The binder, a nanobody, covers a patch of strand, helix and loop on the toxin HicA from Candidatus Buchananbacteria. All structures here are models, and every effect on binding is a computed judgement of the interface rather than a measurement.

Target sequence: MGHYANVKSKKFIRFLKALANKNPDLELSGGGRHPYKLACIHNGESIPIPSGHAEINKHIVKDIKDYLVEWGICSEEYFDNSV

Starting nanobody: EVQLVESGGGLVQPGGSLRLSCTASGMISDRNIMGWYRQAPGNQRELAATIWSSGGRDYADSVKGRFTISRDKNTVYLQMNSLKPEDTAVYYCHLILLPRGRPDIEYWGQGTQVTVSS

Folding the sequences together gives this model.
Amino acid sequence: MGHYANVKSKKFIRFLKALANKNPDLELSGGGRHPYKLACIHNGESIPIPSGHAEINKHIVKDIKDYLVEWGICSEEYFDNSV
Amino acid sequence: EVQLVESGGGLVQPGGSLRLSCTASGMISDRNIMGWYRQAPGNQRELAATIWSSGGRDYADSVKGRFTISRDKNTVYLQMNSLKPEDTAVYYCHLILLPRGRPDIEYWGQGTQVTVSS
Repeated sequence: MGHYANVKSKKFIRFLKALANKNPDLELSGGGRHPYKLACIHNGESIPIPSGHAEINKHIVKDIKDYLVEWGICSEEYFDNSV
Repeated sequence: EVQLVESGGGLVQPGGSLRLSCTASGMISDRNIMGWYRQAPGNQRELAATIWSSGGRDYADSVKGRFTISRDKNTVYLQMNSLKPEDTAVYYCHLILLPRGRPDIEYWGQGTQVTVSS
């Protein structure tokens, strides 16, 4: 399905910031001149977040969702209803 | 350790085409991101294109529609069409490994010169 079609970069970053604010196991770093990065404090994994584009490719959005679910940050249903 | 071997740069006239390639050697995590950054004299290094191991592609606005990124396992290609003098830069292969249970790991190539001049 085209569930992640037309995901706007600024809005997606705003969503990730909100997630990190309410979940202490999720860290969002970067901004300004540095690319944004999500990190899981429990397992040490991290993933870069694309920047410099108005929209994020749907396959990349799905990859990021899979990490957040795998890390236990949110459910797939929560992500899909929020993005 | 991972090494990146780049090729395909050179001198070309405006409107011409070049194809860059880069091969990552060594042990590479299944999840990874490969791509190209470029740096013109006096400028900061900037993204040109990336391709995620899942198949997702990301392009800078300045090259969208003219450059196409693709990959075959550990080799990434950048097809650069309709080249302009503004595309003149050193192009750097870039690899981010996303291993399980540890932070991402970043590698850079030595760079290959692309010059677009009449």

Residues are numbered sequentially along each chain, without an antibody numbering scheme. At the start, the binder's CDR3 loop lies against the target's strand residues K37 and E45 to I47, CDR2 meets the stretch from P50 to D63, and CDR1 reaches P48, Y67 and E70. Mutations are always in the binder. Each variant is built from and compared with the reference, the best design up to that point.

## Variant 1

What does R102G, in CDR3, do to binding?

Prediction: Binding is essentially unchanged, so the reference stays. Arginine only grazes target residues N43 to S46, as does glycine, which suggests that the long, charged side chain contributes little.

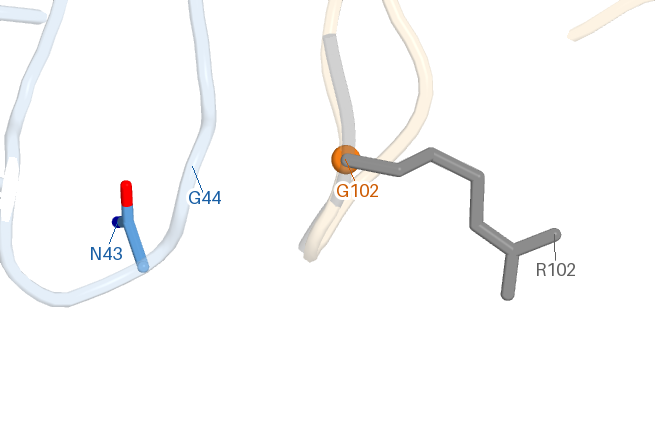
R102G beside target N43 and G44, with the old side chain gray, the new one orange and target residues blue. The close-ups each come from a single predicted structure, whose polar contacts are dashed; the discussion ignores those that don't recur across predictions.

## Variant 2

How does S54V, in CDR2, compare?

Prediction: The variant is predicted to bind much more weakly. Serine hydrogen-bonds to target D63, whereas valine can only rest against it, and binder W52 loses its contact with D63. New contacts from binder R31 and D61 do not compensate. A nonpolar group probably makes a poor neighbor for this carboxylate.

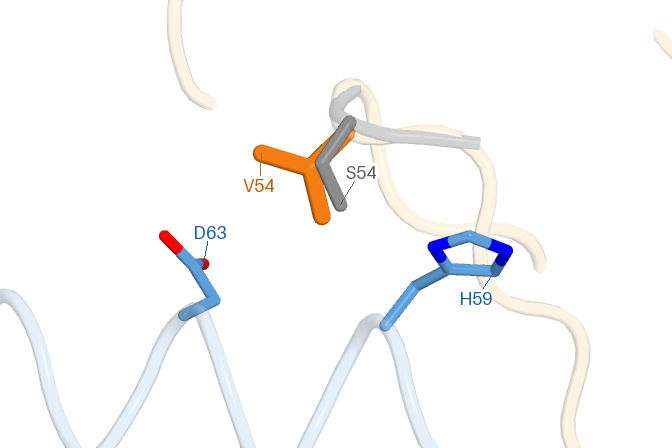
S54V with target H59 and D63.

## Variant 3

What follows from combining R31N in CDR1, D58N in CDR2 and D104H in CDR3?

Prediction: Predicted binding is weaker. Two salt bridges disappear, from binder 31 to target E70 and from binder 104 to target K37, although histidine keeps both hydrogen bonds to target S46. Position 58 stays in light contact, and binder I96 gains contact with target P48. The lost charge pairs may explain the decline, but no single mutation can be blamed.

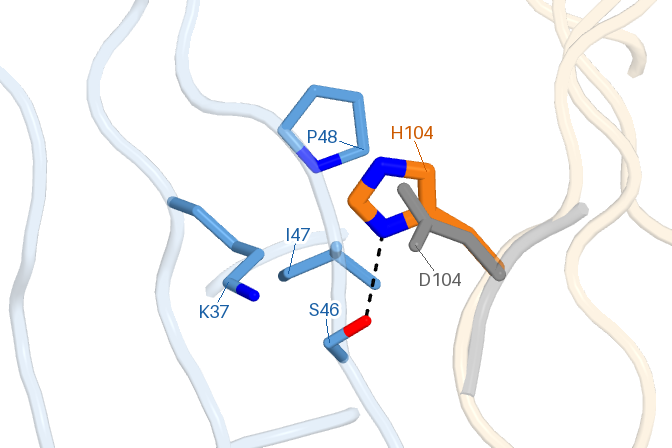
D104H with target K37, S46, I47 and P48.

## Variant 4

How does the binder respond to G56L and D58P in CDR2, with R102K in CDR3?

Prediction: It is predicted to bind far more weakly, and the model cannot place it reliably. All three original residues touch the target only lightly, so their contacts do not explain this. Replacing a flexible glycine and adding a rigid proline may distort CDR2.

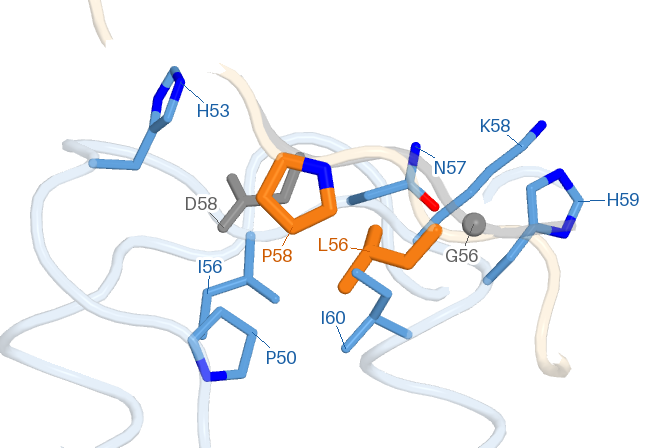
G56L and D58P laid onto the reference pose, near target P50, H53 and I56 to I60.

## Variant 5

What is the effect of G101H, in CDR3?

Prediction: Predicted binding holds about level, and the reference is kept. Both residues hydrogen-bond to target E45 through the binder's backbone, an interaction that needs no particular side chain.

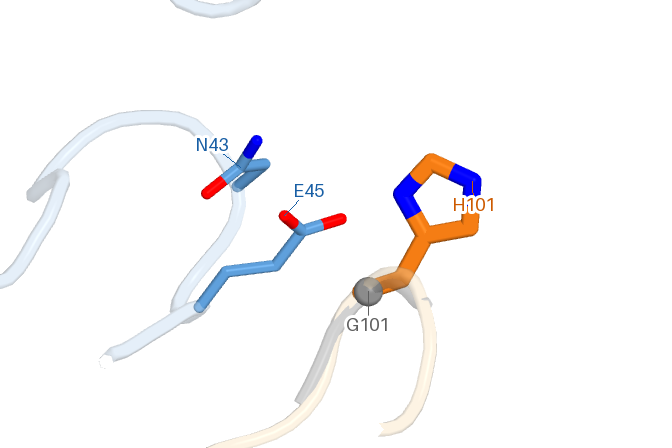
G101H with target N43 and E45.

## Variant 6

What happens with S54Y, in CDR2?

Prediction: Predicted binding is much weaker, with no dependable model of the complex. Tyrosine has a hydroxyl, like serine, but carries it at the end of a large ring. It probably cannot reproduce serine's hydrogen bond in the space beside target D63.

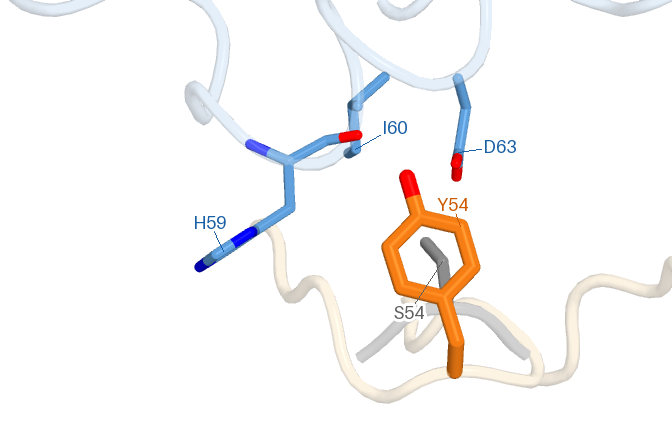
S54Y laid onto the reference pose, with target H59, I60 and D63.

## Variant 7

How does Y59M, in CDR2, affect binding?

Prediction: This variant is predicted to bind more tightly and becomes the reference. Position 59 itself gives up a backbone hydrogen bond to target H53 and only skims G52 and H53. Its binder neighbor D58, however, now leans on target P50 and hydrogen-bonds to the backbone of S51 and G52. The benefit may be indirect, with methionine letting CDR2 settle differently.

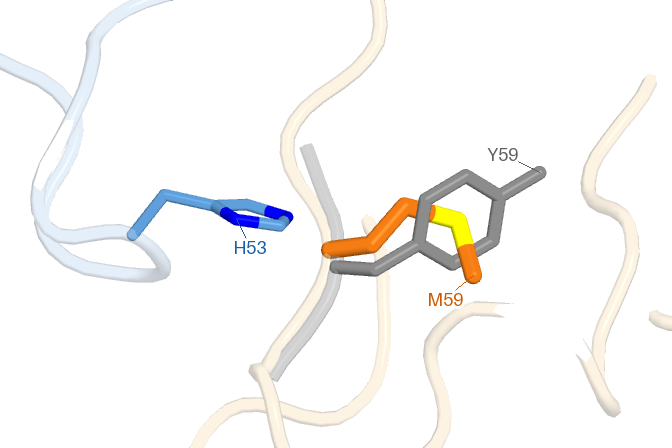
Y59M with target H53.

## Variant 8

What do R100K, R102G and D104Y, all in CDR3, do together?

Prediction: Predicted binding is stronger, and all three are carried into the new reference. Tyrosine 104 gives up the salt bridge to target K37 and one hydrogen bond to S46, but keeps the backbone bond and lies across K37, S46, I47 and P48. Lysine 100 lacks arginine's salt bridge to target E70, and position 102 remains peripheral. Elsewhere, binder W52 leaves target I47, and binder D58 trades its P50 and G52 contacts for a hydrogen bond to H53. The ring's broad coverage plausibly outweighs the losses, though this variant does not isolate it.

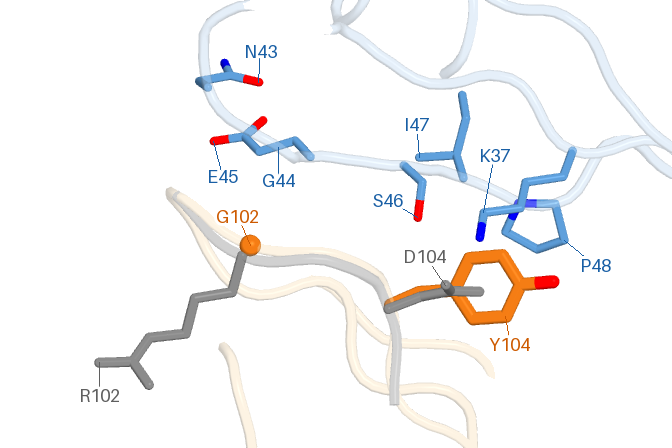
D104Y and R102G with target K37 and N43 to P48.

## Variant 9

What comes of pairing R57I with D58M in CDR2?

Prediction: The pair is predicted to bind more tightly, and the reference takes on both mutations. Position 57 stays in marginal contact with target N57 and I60. Methionine 58 exchanges aspartate's hydrogen bond to target H53 for close contact with P50, H53, I56, N57 and I60. A flexible, nonpolar chain seems suited to this partly hydrophobic patch, although R57I may share the credit.

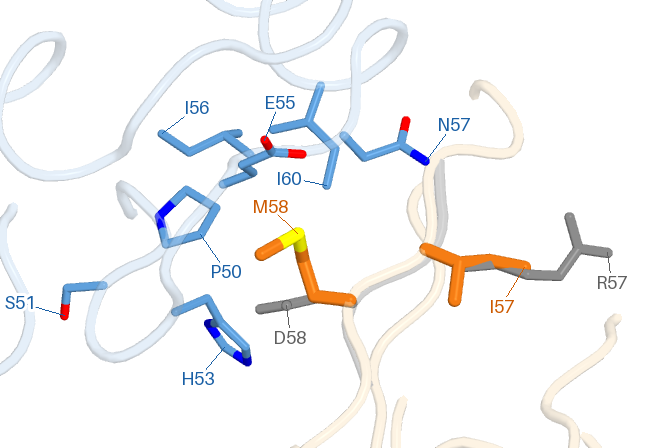
D58M and R57I with target P50, S51, H53, E55, I56, N57 and I60.

## Variant 10

How do I33Q in CDR1 and M58R in CDR2 fare?

Prediction: Predicted binding is far weaker, and no trustworthy complex emerges. In the reference, I33 rests on target P48 and M58 fills the patch between target P50 and I60. Making both polar probably spoils hydrophobic contact, but their shares cannot be separated.

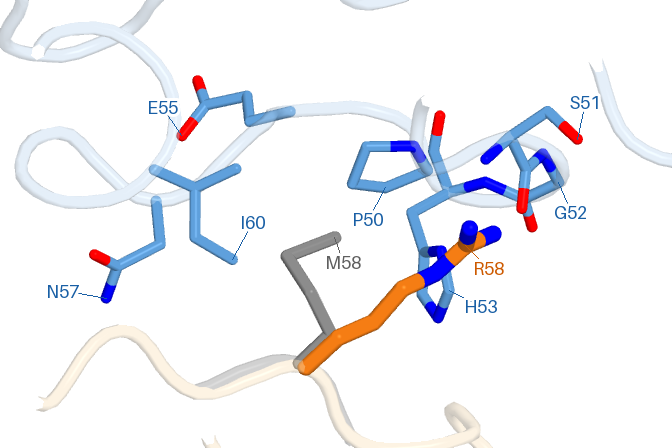
M58R laid onto the reference pose, with target P50 to H53, E55, N57 and I60.

## Variant 11

What does S54N, in CDR2, change?

Prediction: The binder is predicted to bind more weakly. Asparagine touches target H59 and D63 and hydrogen-bonds to the H59 backbone, but serine's bond to D63 is gone. Binder W52 regains target I47, without offsetting the loss. Valine, tyrosine and asparagine all fall short, suggesting that this site favors a small hydroxyl side chain bonded to D63.

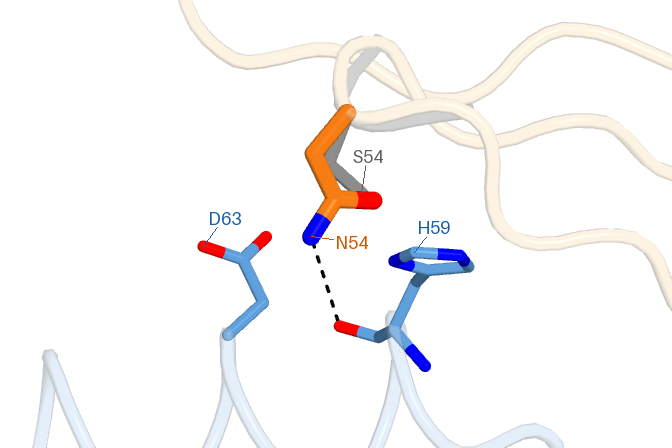
S54N with target H59 and D63.

## Variant 12

What is the result of R31T in CDR1 with L98Q in CDR3?

Prediction: Much weaker binding is predicted, and the binder's placement is uncertain. Threonine cannot form R31's salt bridge to target E70 and has less reach toward Y67. Glutamine puts a polar amide where leucine meets target I47. Either change, or both, could be responsible.

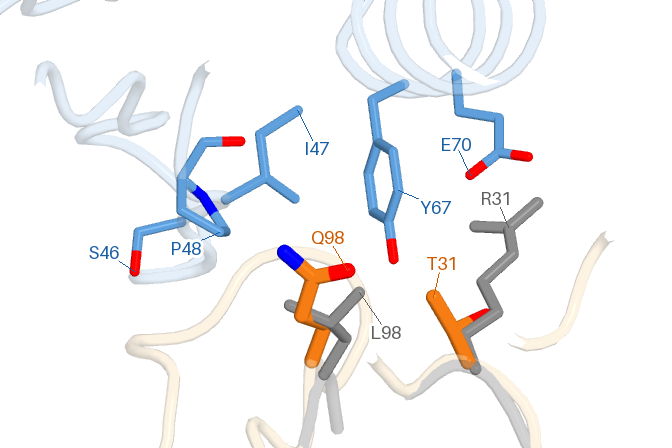
L98Q and R31T laid onto the reference pose, with target S46 to P48, Y67 and E70.

## Variant 13

Where do R31G and I33T, both in CDR1, leave binding?

Prediction: Predicted binding is again far weaker, without a reliable docked structure. Glycine removes the side chain that reaches target Y67 and E70, and threonine offers target P48 less nonpolar surface than isoleucine does. Weakening both CDR1 contacts at once is a likely cause.

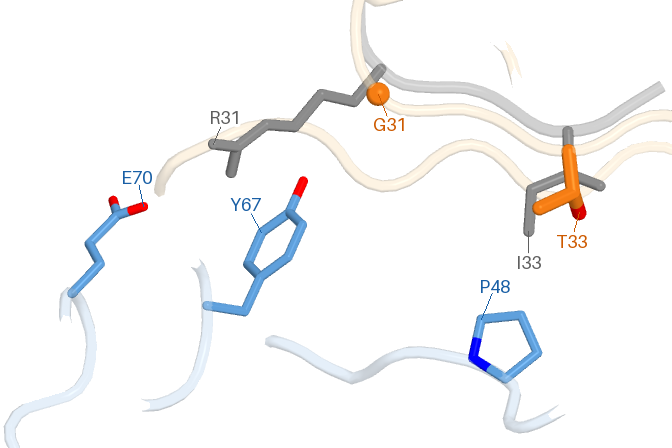
R31G and I33T with target P48, Y67 and E70.

## Variant 14

What happens when CDR3 receives L98F, K100R and Y104P?

Prediction: The variant is predicted to bind much more weakly, and the model finds no convincing arrangement. Proline removes the ring covering target K37 and S46 to P48, and it has no backbone NH to donate a hydrogen bond. Phenylalanine may also crowd target I47. K100R simply restores the starting residue, making it a less likely cause.

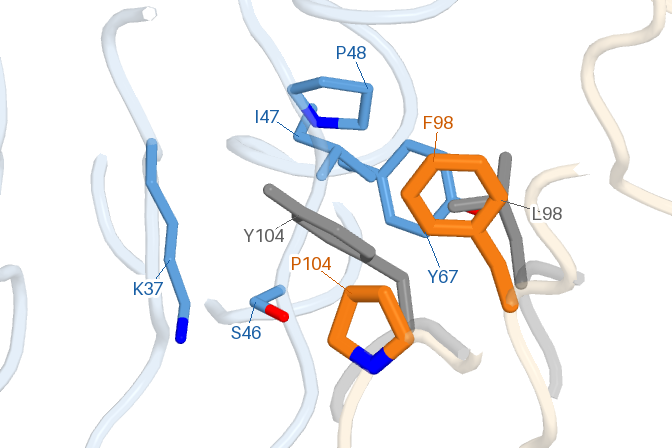
Y104P and L98F laid onto the reference pose, with target K37, S46 to P48 and Y67.

## Variant 15

How does M58Y in CDR2 perform alongside G102Y and Y104L in CDR3?

Prediction: Predicted binding is far weaker, and the complex cannot be modelled with confidence. The variant replaces both side chains that the reference spreads across the target, M58 around P50 and Y104 around I47, and adds bulk near target N43 to S46. Leucine and tyrosine both offer nonpolar surface, so shape may matter, but the cause remains unresolved.

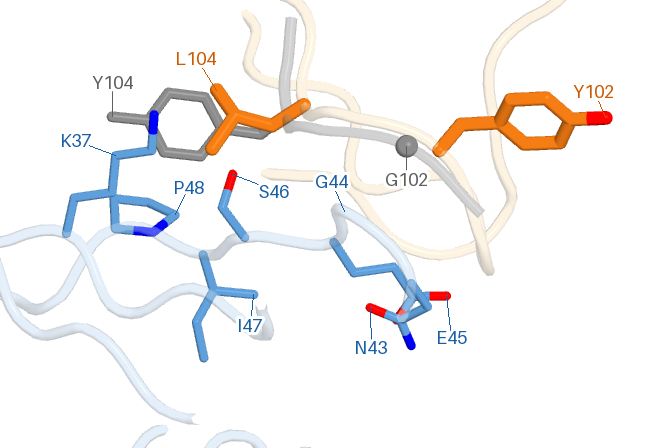
Y104L and G102Y laid onto the reference pose, with target K37 and N43 to P48.

## Variant 16

What does Y104S, in CDR3, do on its own?

Prediction: Weaker binding is predicted. Serine keeps the backbone hydrogen bond to target S46 and adds a second bond, but loses the ring's contact with K37, I47 and P48. Binder M58 also slips away from target N57. This single mutation suggests that covering the strand is worth more than an extra hydrogen bond.

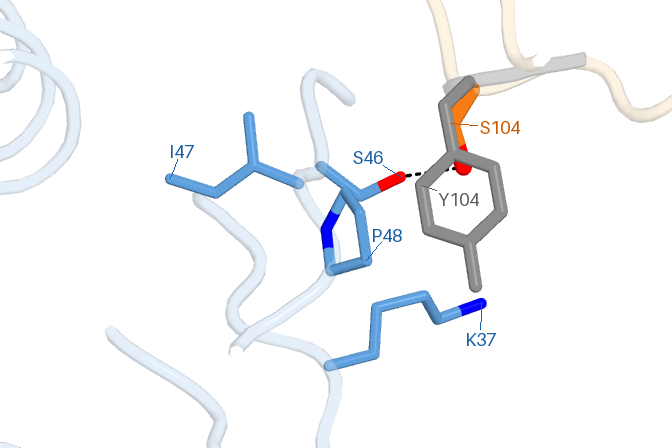
Y104S with target K37, S46, I47 and P48.

## Variant 17

What is the effect of I57V in CDR2 plus G101D and P103I in CDR3?

Prediction: The combination is predicted to bind far more weakly, with no credible placement. I57 and P103 make only glancing contacts, and position 101 tolerates histidine, so contacts alone give no clear explanation. Aspartate may be repelled by target E45, or losing proline may loosen CDR3.

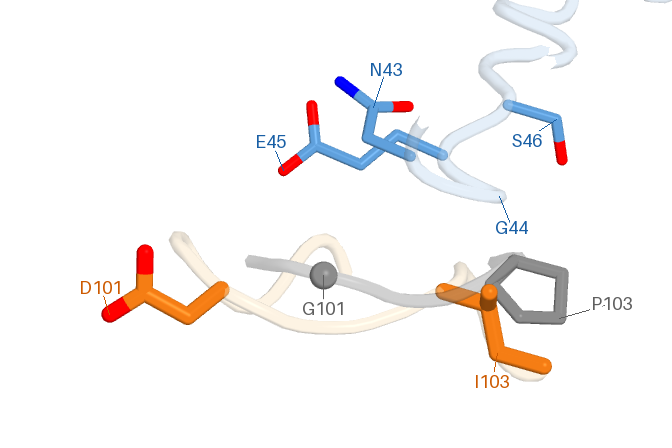
P103I and G101D with target N43 to S46.

## Variant 18

How do R31Y in CDR1, I57E in CDR2 and G102N in CDR3 compare with the reference?

Prediction: Predicted binding is weaker. Tyrosine 31 touches and hydrogen-bonds to target D63, abandoning arginine's contacts with Y67 and E70. Glutamate 57 gains a backbone hydrogen bond to target N57, while position 102 stays peripheral. Binder K100 picks up the E70 salt bridge and binder W52 returns to target I47. These gains make the decline hard to explain from contacts, though losing R31 may contribute.

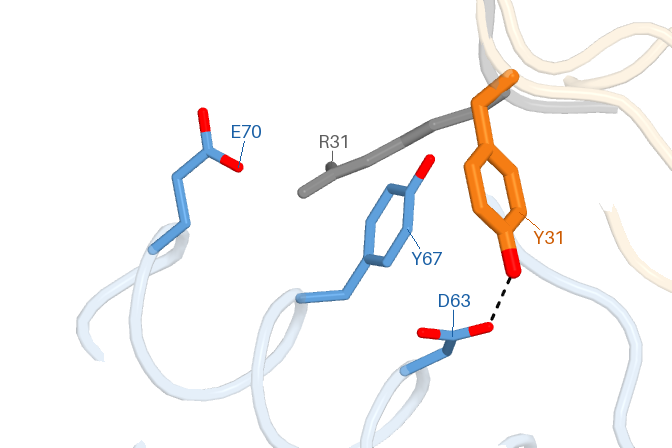
R31Y with target D63, Y67 and E70.

## What this target favors

The best design is variant 9, which carries R57I, D58M, Y59M, R100K, R102G and D104Y. Its interface is modelled confidently, and it is predicted to bind much more tightly than the starting nanobody.

Final nanobody: EVQLVESGGGLVQPGGSLRLSCTASGMISDRNIMGWYRQAPGNQRELAATIWSSGGIMMADSVKGRFTISRDKNTVYLQMNSLKPEDTAVYYCHLILLPKGGPYIEYWGQGTQVTVSS

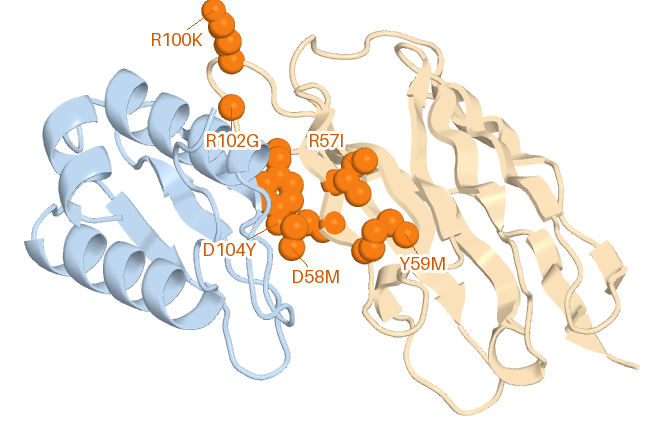
The final complex, with the target pale blue, the binder pale orange and side chains that differ from the start as orange spheres.

The predictions favor broad side-chain contact in two places: a flexible, nonpolar methionine at binder 58 among target P50, H53, I56, N57 and I60, and an aromatic tyrosine at binder 104 across target K37 and S46 to P48. Binder W52 adds a ring against target P50, I60 and D63, while the aliphatic I33, I96 and L98 cover target P48 and I47. Methionine is preferred to tyrosine at binder 59.

Among polar contacts, the clearest preference is for serine at binder 54, bonded to target D63. Binder R31, against target Y67 and E70, also looks worth keeping, although it is only ever changed alongside other residues, as are I33 and L98. In the final model, the backbone at binder 59, 101 and 104 hydrogen-bonds to target H53, E45 and S46 respectively. Histidine at 101 and glycine at 102 each make little difference alone.

The predictions argue against enlarging S54 or shrinking Y104. More tentatively, they disfavor polar replacements at 33, 58 and 98, and proline at 58 or 104. Salt bridges need not all be preserved, since the best design gives up two while covering more of the target with side chains that appear to fit its surface.